Client: The target is a DNA transformation protein from Polymorphobacter, possibly just one domain: MTRPAMTDWLEEALAPLGQIKVGAMFGGFGVSLDGLAFGLVADDLLYLKCDDATEARFVAEGLAPFAYEKAGVMVAQNRRGRYRRAPDAAMDDAEVLREWAGLALAAARRVKRPAGPRRGPRSSLSRPW

My starting antibody Fv is: VH: EVQLVQSGAEVKKPGESLKISCKGSGYTFTKYYIHWVRQAPGQRLEWMGSIFAGSGKPAYNQKFKDRFVFSLDTSVSTAYLQISSLKAEDTAVYYCARQRPLYLDYWGQGTTVTVSS VL: DIQMTQSPSSVSASVGDRVTITCSASQGIFIFLNWYQQKPGKAPKLLIYHSSNLQSGVPSRFSGSGSGTDFTLTISSLQPEDFATYYCQYVEPDRGTFGGGTKLEIK

Folding the sequences together gives this model.
Amino acid sequence: MTRPAMTDWLEEALAPLGQIKVGAMFGGFGVSLDGLAFGLVADDLLYLKCDDATEARFVAEGLAPFAYEKAGVMVAQNRRGRYRRAPDAAMDDAEVLREWAGLALAAARRVKRPAGPRRGPRSSLSRPW
Amino acid sequence: EVQLVQSGAEVKKPGESLKISCKGSGYTFTKYYIHWVRQAPGQRLEWMGSIFAGSGKPAYNQKFKDRFVFSLDTSVSTAYLQISSLKAEDTAVYYCARQRPLYLDYWGQGTTVTVSS
Amino acid sequence: DIQMTQSPSSVSASVGDRVTITCSASQGIFIFLNWYQQKPGKAPKLLIYHSSNLQSGVPSRFSGSGSGTDFTLTISSLQPEDFATYYCQYVEPDRGTFGGGTKLEIK
Repeated sequence: MTRPAMTDWLEEALAPLGQIKVGAMFGGFGVSLDGLAFGLVADDLLYLKCDDATEARFVAEGLAPFAYEKAGVMVAQNRRGRYRRAPDAAMDDAEVLREWAGLALAAARRVKRPAGPRRGPRSSLSRPW
Repeated sequence: EVQLVQSGAEVKKPGESLKISCKGSGYTFTKYYIHWVRQAPGQRLEWMGSIFAGSGKPAYNQKFKDRFVFSLDTSVSTAYLQISSLKAEDTAVYYCARQRPLYLDYWGQGTTVTVSS
Repeated sequence: DIQMTQSPSSVSASVGDRVTITCSASQGIFIFLNWYQQKPGKAPKLLIYHSSNLQSGVPSRFSGSGSGTDFTLTISSLQPEDFATYYCQYVEPDRGTFGGGTKLEIK
């Protein structure tokens, strides 16, 4: 599968954060840093992870949620979390990209924290990004 | 020009209440978080919490959950900090600050609160 | 919660000296550490955001570096107006932590 066209930009602009990993997956590509999935590329658009603490900022900018159609119904969330569009300026301005990636990484870290016992292996089947 | 302008100094007695204002100008107020920071005399900066101006949803440092209330009036681009049942230990300078992603870029000038008998 | 350990708590230095202040986070925060300057009776002022980015209007003698957990603020040639207290900080929309501060005094 061919790398997303934006991969070179992501690697260059996010270099101060470390080496990102871009991995193929069903319907797109996952973007991670230090094992923290924080980005999703689908249809040449970058989506960033958000959570209850960060999502309001995305909503205020009018940034649409990632969603896909399953059985005639739009599905906006999967077991990897919620994702919303990065601002268009993030594709032209490394500082903007790093700021918004920072929000995504903060959301990703909160999910990785031990809060109590976690359930075992994934129980959900056939749920794509 | 982005500015955060706070209300003036307050001198209060224990048990009274007060409400500090923080008026934002030069930007779209509802797109940002406003953070509140306390500094007792001679002490370090202490993070109190935040409120998203677009939704009014607050978040509090656990230390400040009981007597401290954040609120907004978006029609005048203003955030408020209300402190009830004032104690002498509430004597401090209170700052508001605007958050860009993961940093505070503009600060109010501070509001000095003195609580004494 | 992320804890910020800042050192030293105070430093005495002369005009022209190179001064280094450090900050350690209890968890990795990538580059998202900020530095603020506060002069007596004044509000804090942003100096450096996201480890190394100089805020507009801040003199180039200030610089920052670090990633992960360990961060440094450097003043390359101390000026009389640089005597102040310096704070490192990490902040998210719903939480934040300041370091304990470093008071920089004239010798």

How does it sit?

Consultant: Mostly against the target's helices. Numbering each chain sequentially, heavy CDR-H1 and CDR-H2 meet target Ala53 to Glu61, and CDR-H3 lies over Glu99 to Leu103. Light CDR-L1 covers a hydrophobic patch around target Leu17, while CDR-L3 faces Arg109 and Arg110. All structures and outcomes here come from comparing computed predictions, not from measurement.

Client: What about heavy Tyr32 to Trp in CDR-H1, with heavy Phe52 to Leu in CDR-H2?

Consultant: The modelled interaction gets much weaker. Tyr32 only grazes target Arg57, while Phe52 rests against Ala56, Arg57 and Ala60. The candidate has no reliable placement, so added bulk and the lost ring are both possible causes.

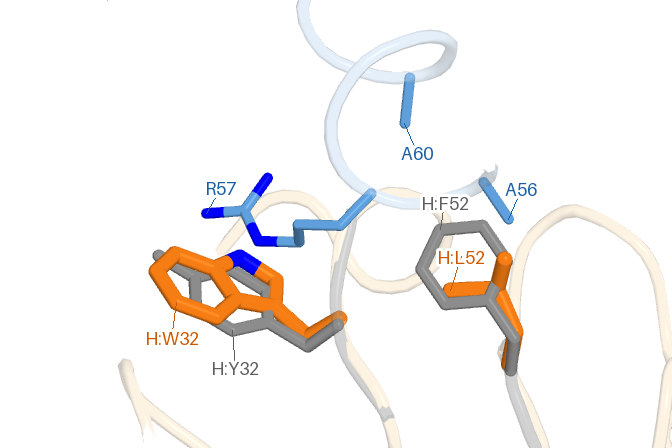
Heavy Tyr32 to Trp and Phe52 to Leu, overlaid on the starting pose by target Ala56, Arg57 and Ala60, with old side chains gray, new ones orange and the target blue. Each close-up shows one of several predicted models, with close polar atoms joined by dashes; the text counts only contacts that most of the models share.

Client: And heavy Leu102 to Met, in CDR-H3?

Consultant: That strengthens the modelled interaction and becomes the incumbent. Leucine contacts target Gly102, and methionine adds Leu103, probably because its flexible chain follows the helix better. Nearby, light His50 and Asn53 replace light Tyr49 in hydrogen bonding to target Glu95, and heavy Tyr103 lets go of Glu99.

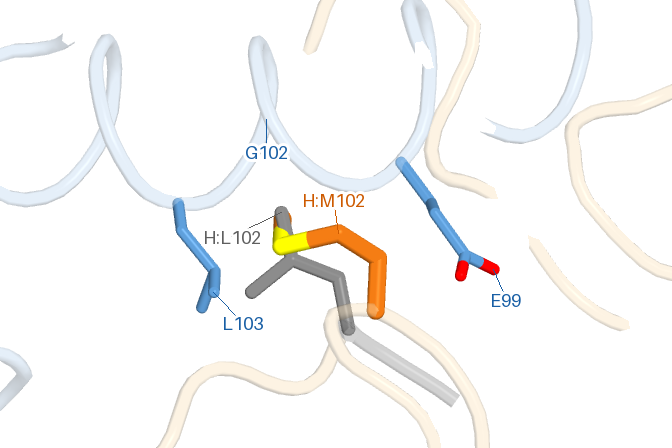
Heavy Leu102 to Met, with target Glu99, Gly102 and Leu103.

Client: Heavy Lys31 to Arg, plus light Tyr90 to Asp in CDR-L3?

Consultant: It is far weaker in the model. Arginine keeps lysine's salt bridge to target Glu61, and Asp90 gains one to Arg109. However, light Gly28 loses its backbone hydrogen bond to Arg109, and heavy Met102 leaves Leu103. These shifts don't clearly explain so large a drop.

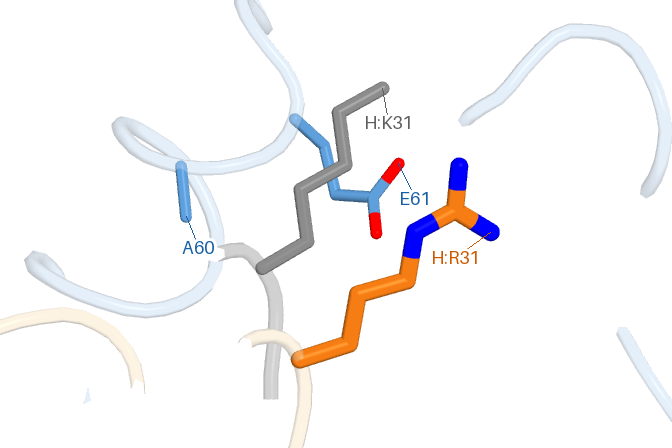
Heavy Lys31 to Arg, with target Ala60 and Glu61.

Client: Suppose heavy Lys31 goes to His, and light Ile31 to Gly in CDR-L1?

Consultant: The modelled interaction weakens sharply. Histidine trades the salt bridge with target Glu61 for a hydrogen bond, and glycine gives up nearly all of isoleucine's packing against Pro16 and Leu17. Either loss could be responsible.

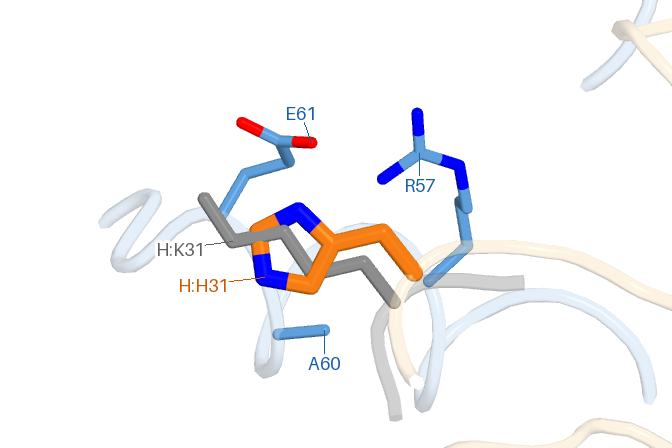
Heavy Lys31 to His, with target Arg57, Ala60 and Glu61.

Client: How about heavy Ser55 to Asn with heavy Pro101 to Val?

Consultant: Much weaker, by the prediction. CDR-H2 position 55 just brushes target Ala56 either way. In CDR-H3, valine keeps proline's contacts with target Glu99 and Leu103 but misses Arg57, and the light chain's hydrogen bonds to Glu95 disappear. Valine may fill the space poorly, though its effect isn't isolated.

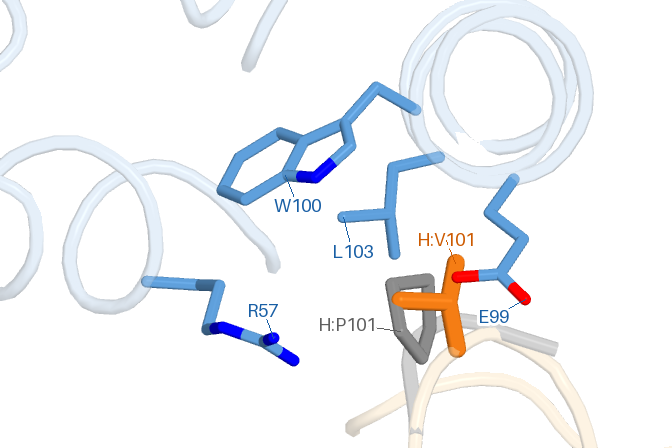
Heavy Pro101 to Val, with target Arg57, Glu99, Trp100 and Leu103.

Client: Light Tyr49 to Leu in the framework, with light Asp94 to Gly in CDR-L3?

Consultant: The modelled interaction falls off steeply. Leucine sits closer against target Glu95 than tyrosine does, but glycine loses aspartate's packing on Ala53 and its salt bridge to Arg110. I suspect position 94, although both change together.

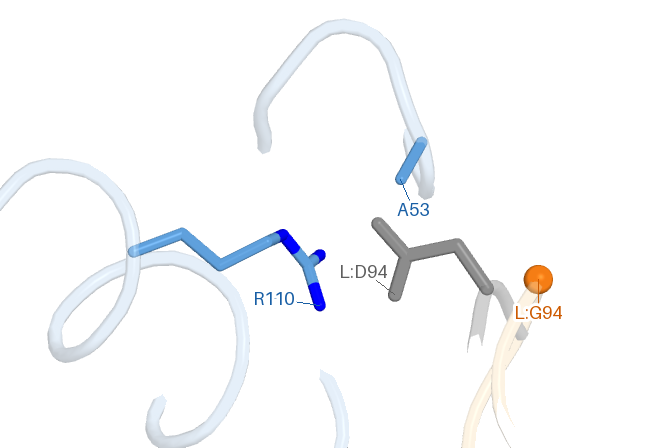
Light Asp94 to Gly, with target Ala53 and Arg110.

Client: And light Asp94 to Arg alone?

Consultant: The modelled interaction becomes far weaker, with no dependable pose. A long, positive side chain replaces the acid paired with target Arg110, so repulsion or crowding is plausible.

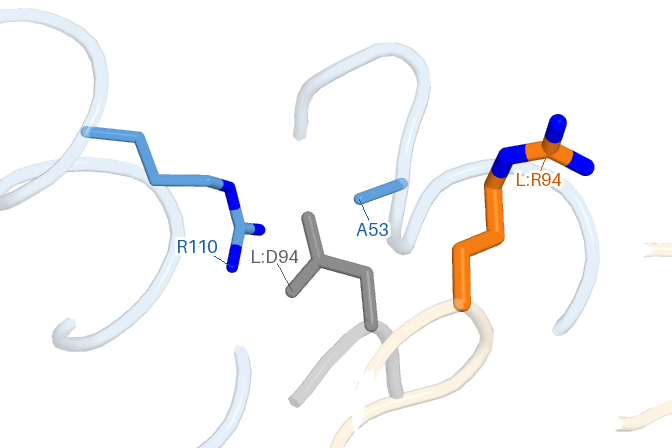
Light Asp94 to Arg, with target Ala53 and Arg110.

Client: What of heavy Tyr33 to Phe with heavy Pro101 to Leu?

Consultant: The modelled interaction gets stronger, and this candidate becomes the incumbent, keeping Met102. Leucine holds proline's contacts with target Arg57, Glu99 and Leu103 and also reaches Trp100. In CDR-H1, phenylalanine gives up tyrosine's hydrogen bond to the target Ala53 backbone and most of its Arg57 contact. Heavy Tyr32 now leans on Arg57, while heavy Phe52 retains only Ala56. Fuller packing at 101 may explain the gain, but the credit belongs to the pair.

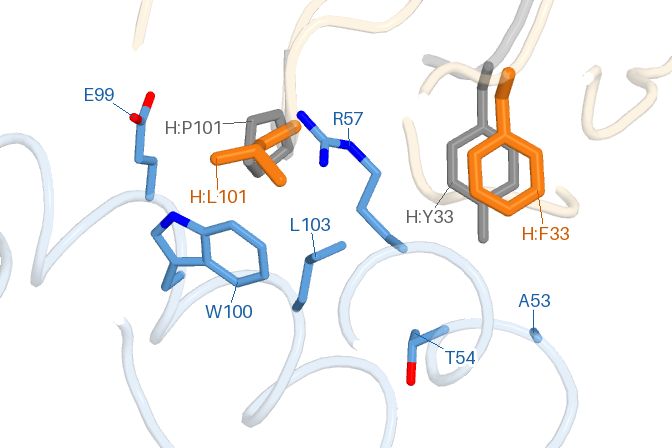
Heavy Tyr33 to Phe and Pro101 to Leu, with target Ala53, Arg57, Trp100 and Leu103.

Client: Light Phe30 to Tyr, in CDR-L1?

Consultant: The modelled interaction holds about level, so the incumbent stays. Both rings lie against target Leu17, Leu33 and Leu105, and tyrosine's extra contact with Arg109 brings no evident benefit.

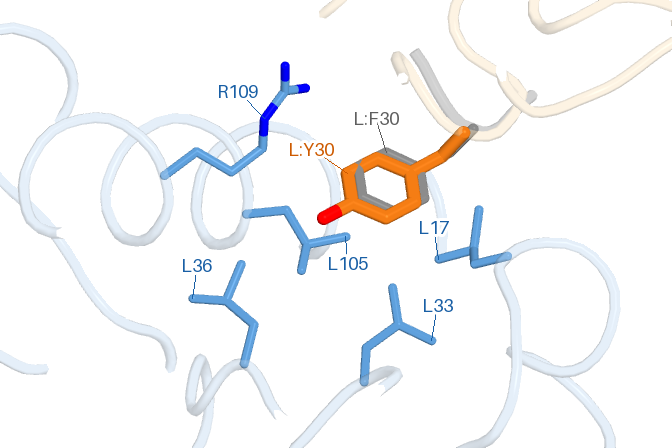
Light Phe30 to Tyr, with target Leu17, Leu33, Leu105 and Arg109.

Client: The same substitution at heavy Phe52?

Consultant: There is little change in the model. Either ring rests on target Ala56, and the hydroxyl finds no hydrogen-bonding partner on the target.

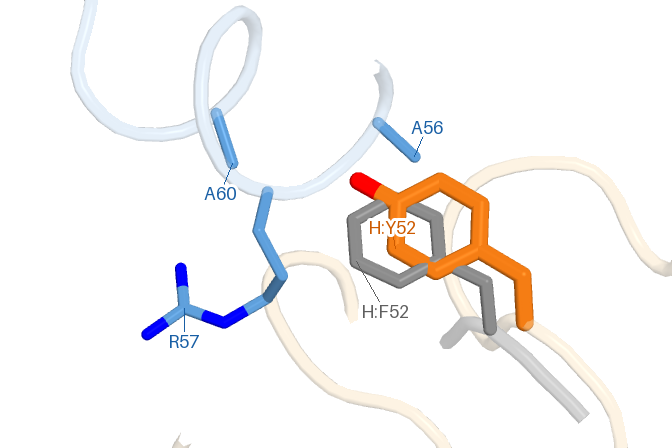
Heavy Phe52 to Tyr, with target Ala56, Arg57 and Ala60.

Client: Heavy Lys31 to Gly with light Glu92 to Val?

Consultant: Predicted binding gets much weaker, and the pose becomes uncertain. Lys31 pairs with target Glu61, and Glu92, in CDR-L3, with Arg109 and Arg110. Neutral replacements cannot make these salt bridges, which probably accounts for it.

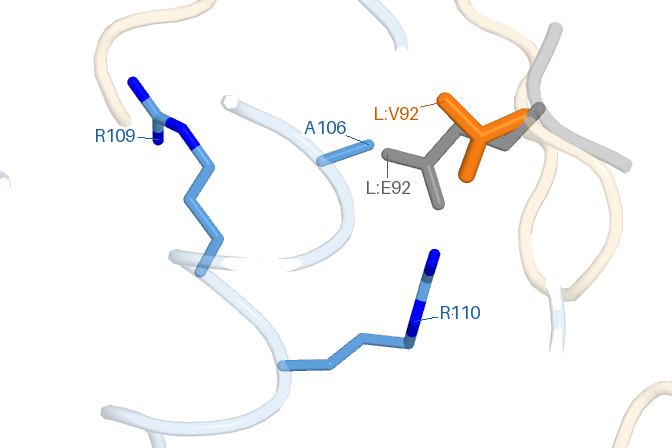
Light Glu92 to Val, with target Ala106, Arg109 and Arg110.

Client: Heavy Leu101 to Ile with light Tyr49 to Ser?

Consultant: The modelled interaction stays much the same, and neither is carried forward. Isoleucine reaches the same target residues as leucine, including Arg57 and Trp100. Serine loses only a glancing contact with Glu95, suggesting that Tyr49 contributes little.

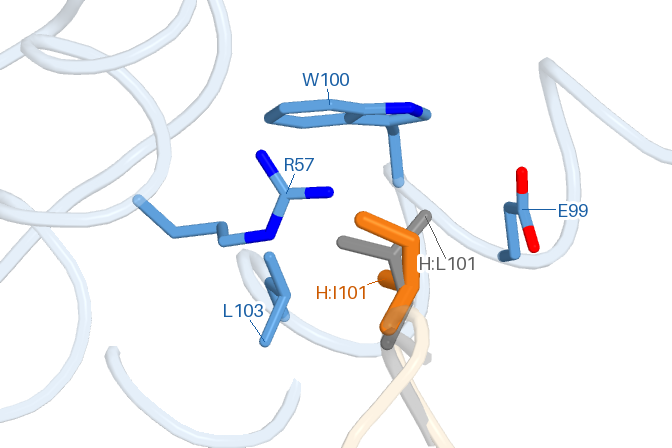
Heavy Leu101 to Ile, with target Arg57, Glu99, Trp100 and Leu103.

Client: What does light Glu92 to Leu do by itself?

Consultant: It greatly weakens the modelled interaction, leaving no trustworthy placement. Leucine might mimic glutamate's packing on target Ala106 but cannot pair with Arg109 and Arg110. Together with the valine candidate, this suggests the charge matters.

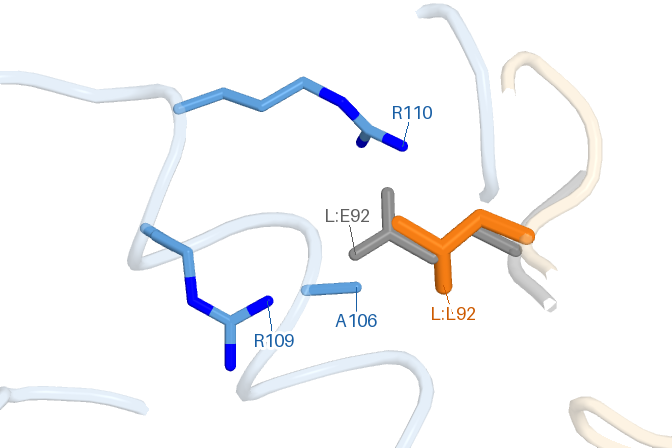
Light Glu92 to Leu, overlaid on the incumbent's pose by target Ala106, Arg109 and Arg110.

Client: Light Gly28 to Leu, in CDR-L1?

Consultant: The prediction hardly moves. The hydrogen bond to target Arg109 comes from the backbone and survives, while the new side chain adds no contact.

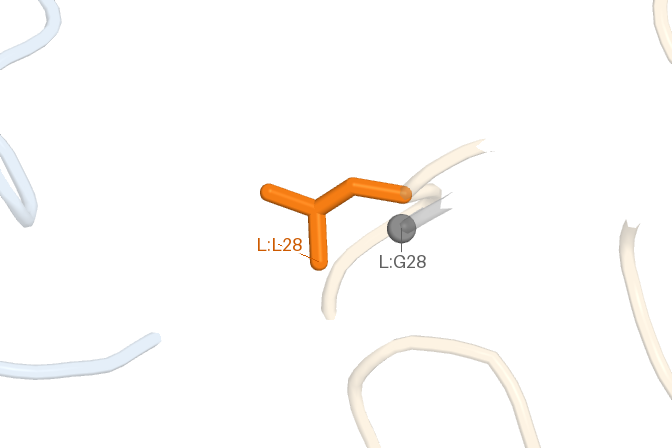
Light Gly28 to Leu, with no target residue close enough to draw.

Client: Light Asn53 to Tyr, in CDR-L2?

Consultant: The modelled interaction is about as strong as before. Tyrosine exchanges the hydrogen bond to target Glu95 for a hydrogen bond and packing with Arg98, and light Tyr49 picks up Glu95. It looks like an even trade.

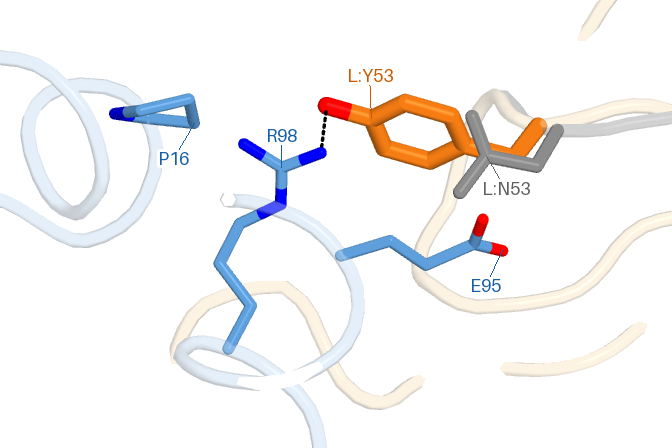
Light Asn53 to Tyr, with target Pro16, Glu95 and Arg98.

Client: And light Asn53 to Ala with light Arg95 to Gln?

Consultant: The modelled interaction is essentially unchanged. Glutamine removes a positive charge from CDR-L3 beside target Arg109 and Arg110, but alanine drops the bond to Glu95, and light Asp94 loses its salt bridge. The effects may cancel, or each may be small.

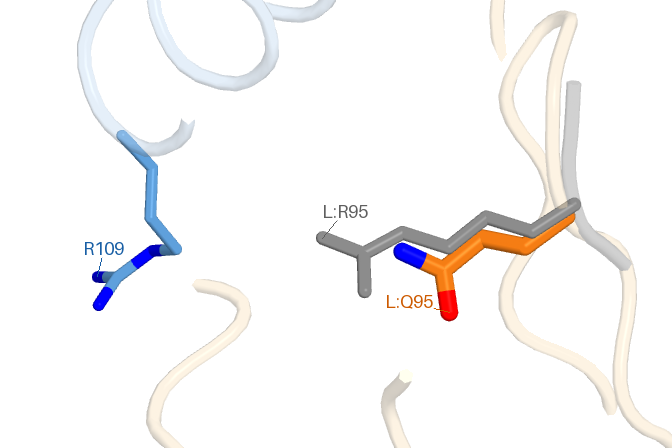
Light Arg95 to Gln, with target Arg109.

Client: Which design comes out best?

Consultant: The incumbent, carrying heavy Tyr33 to Phe, Pro101 to Leu and Leu102 to Met. Its modelled interaction is far stronger than the start's, and its interface is confidently predicted.

Its sequence is: VH: EVQLVQSGAEVKKPGESLKISCKGSGYTFTKYFIHWVRQAPGQRLEWMGSIFAGSGKPAYNQKFKDRFVFSLDTSVSTAYLQISSLKAEDTAVYYCARQRLMYLDYWGQGTTVTVSS VL: DIQMTQSPSSVSASVGDRVTITCSASQGIFIFLNWYQQKPGKAPKLLIYHSSNLQSGVPSRFSGSGSGTDFTLTISSLQPEDFATYYCQYVEPDRGTFGGGTKLEIK

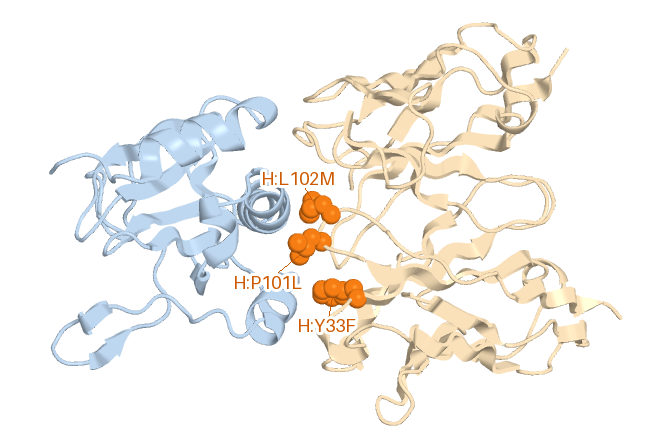
The whole final complex, with the target pale blue, the binder pale orange and the side chains that differ from the start as orange spheres.

Client: So what does this target want?

Consultant: The predictions favor a hydrophobic center flanked by complementary charges. In the center, they favor leucine or isoleucine at heavy 101, reaching target Trp100, and methionine at heavy 102, over Gly102 and Leu103. Aromatic rings suit light 30, on the Leu17 patch, and heavy 52, on Ala56.

Facing target Arg109 and Arg110, they favor acids at light 92 and 94. Avoid a hydrophobic residue at 92 or arginine at 94. Heavy Lys31, opposite Glu61, and light Ile31, against Pro16 and Leu17, also look worth keeping, though neither is changed alone. Light 28, 49 and 53 appear tolerant, and extra contacts at the edges bring no clear predicted gain.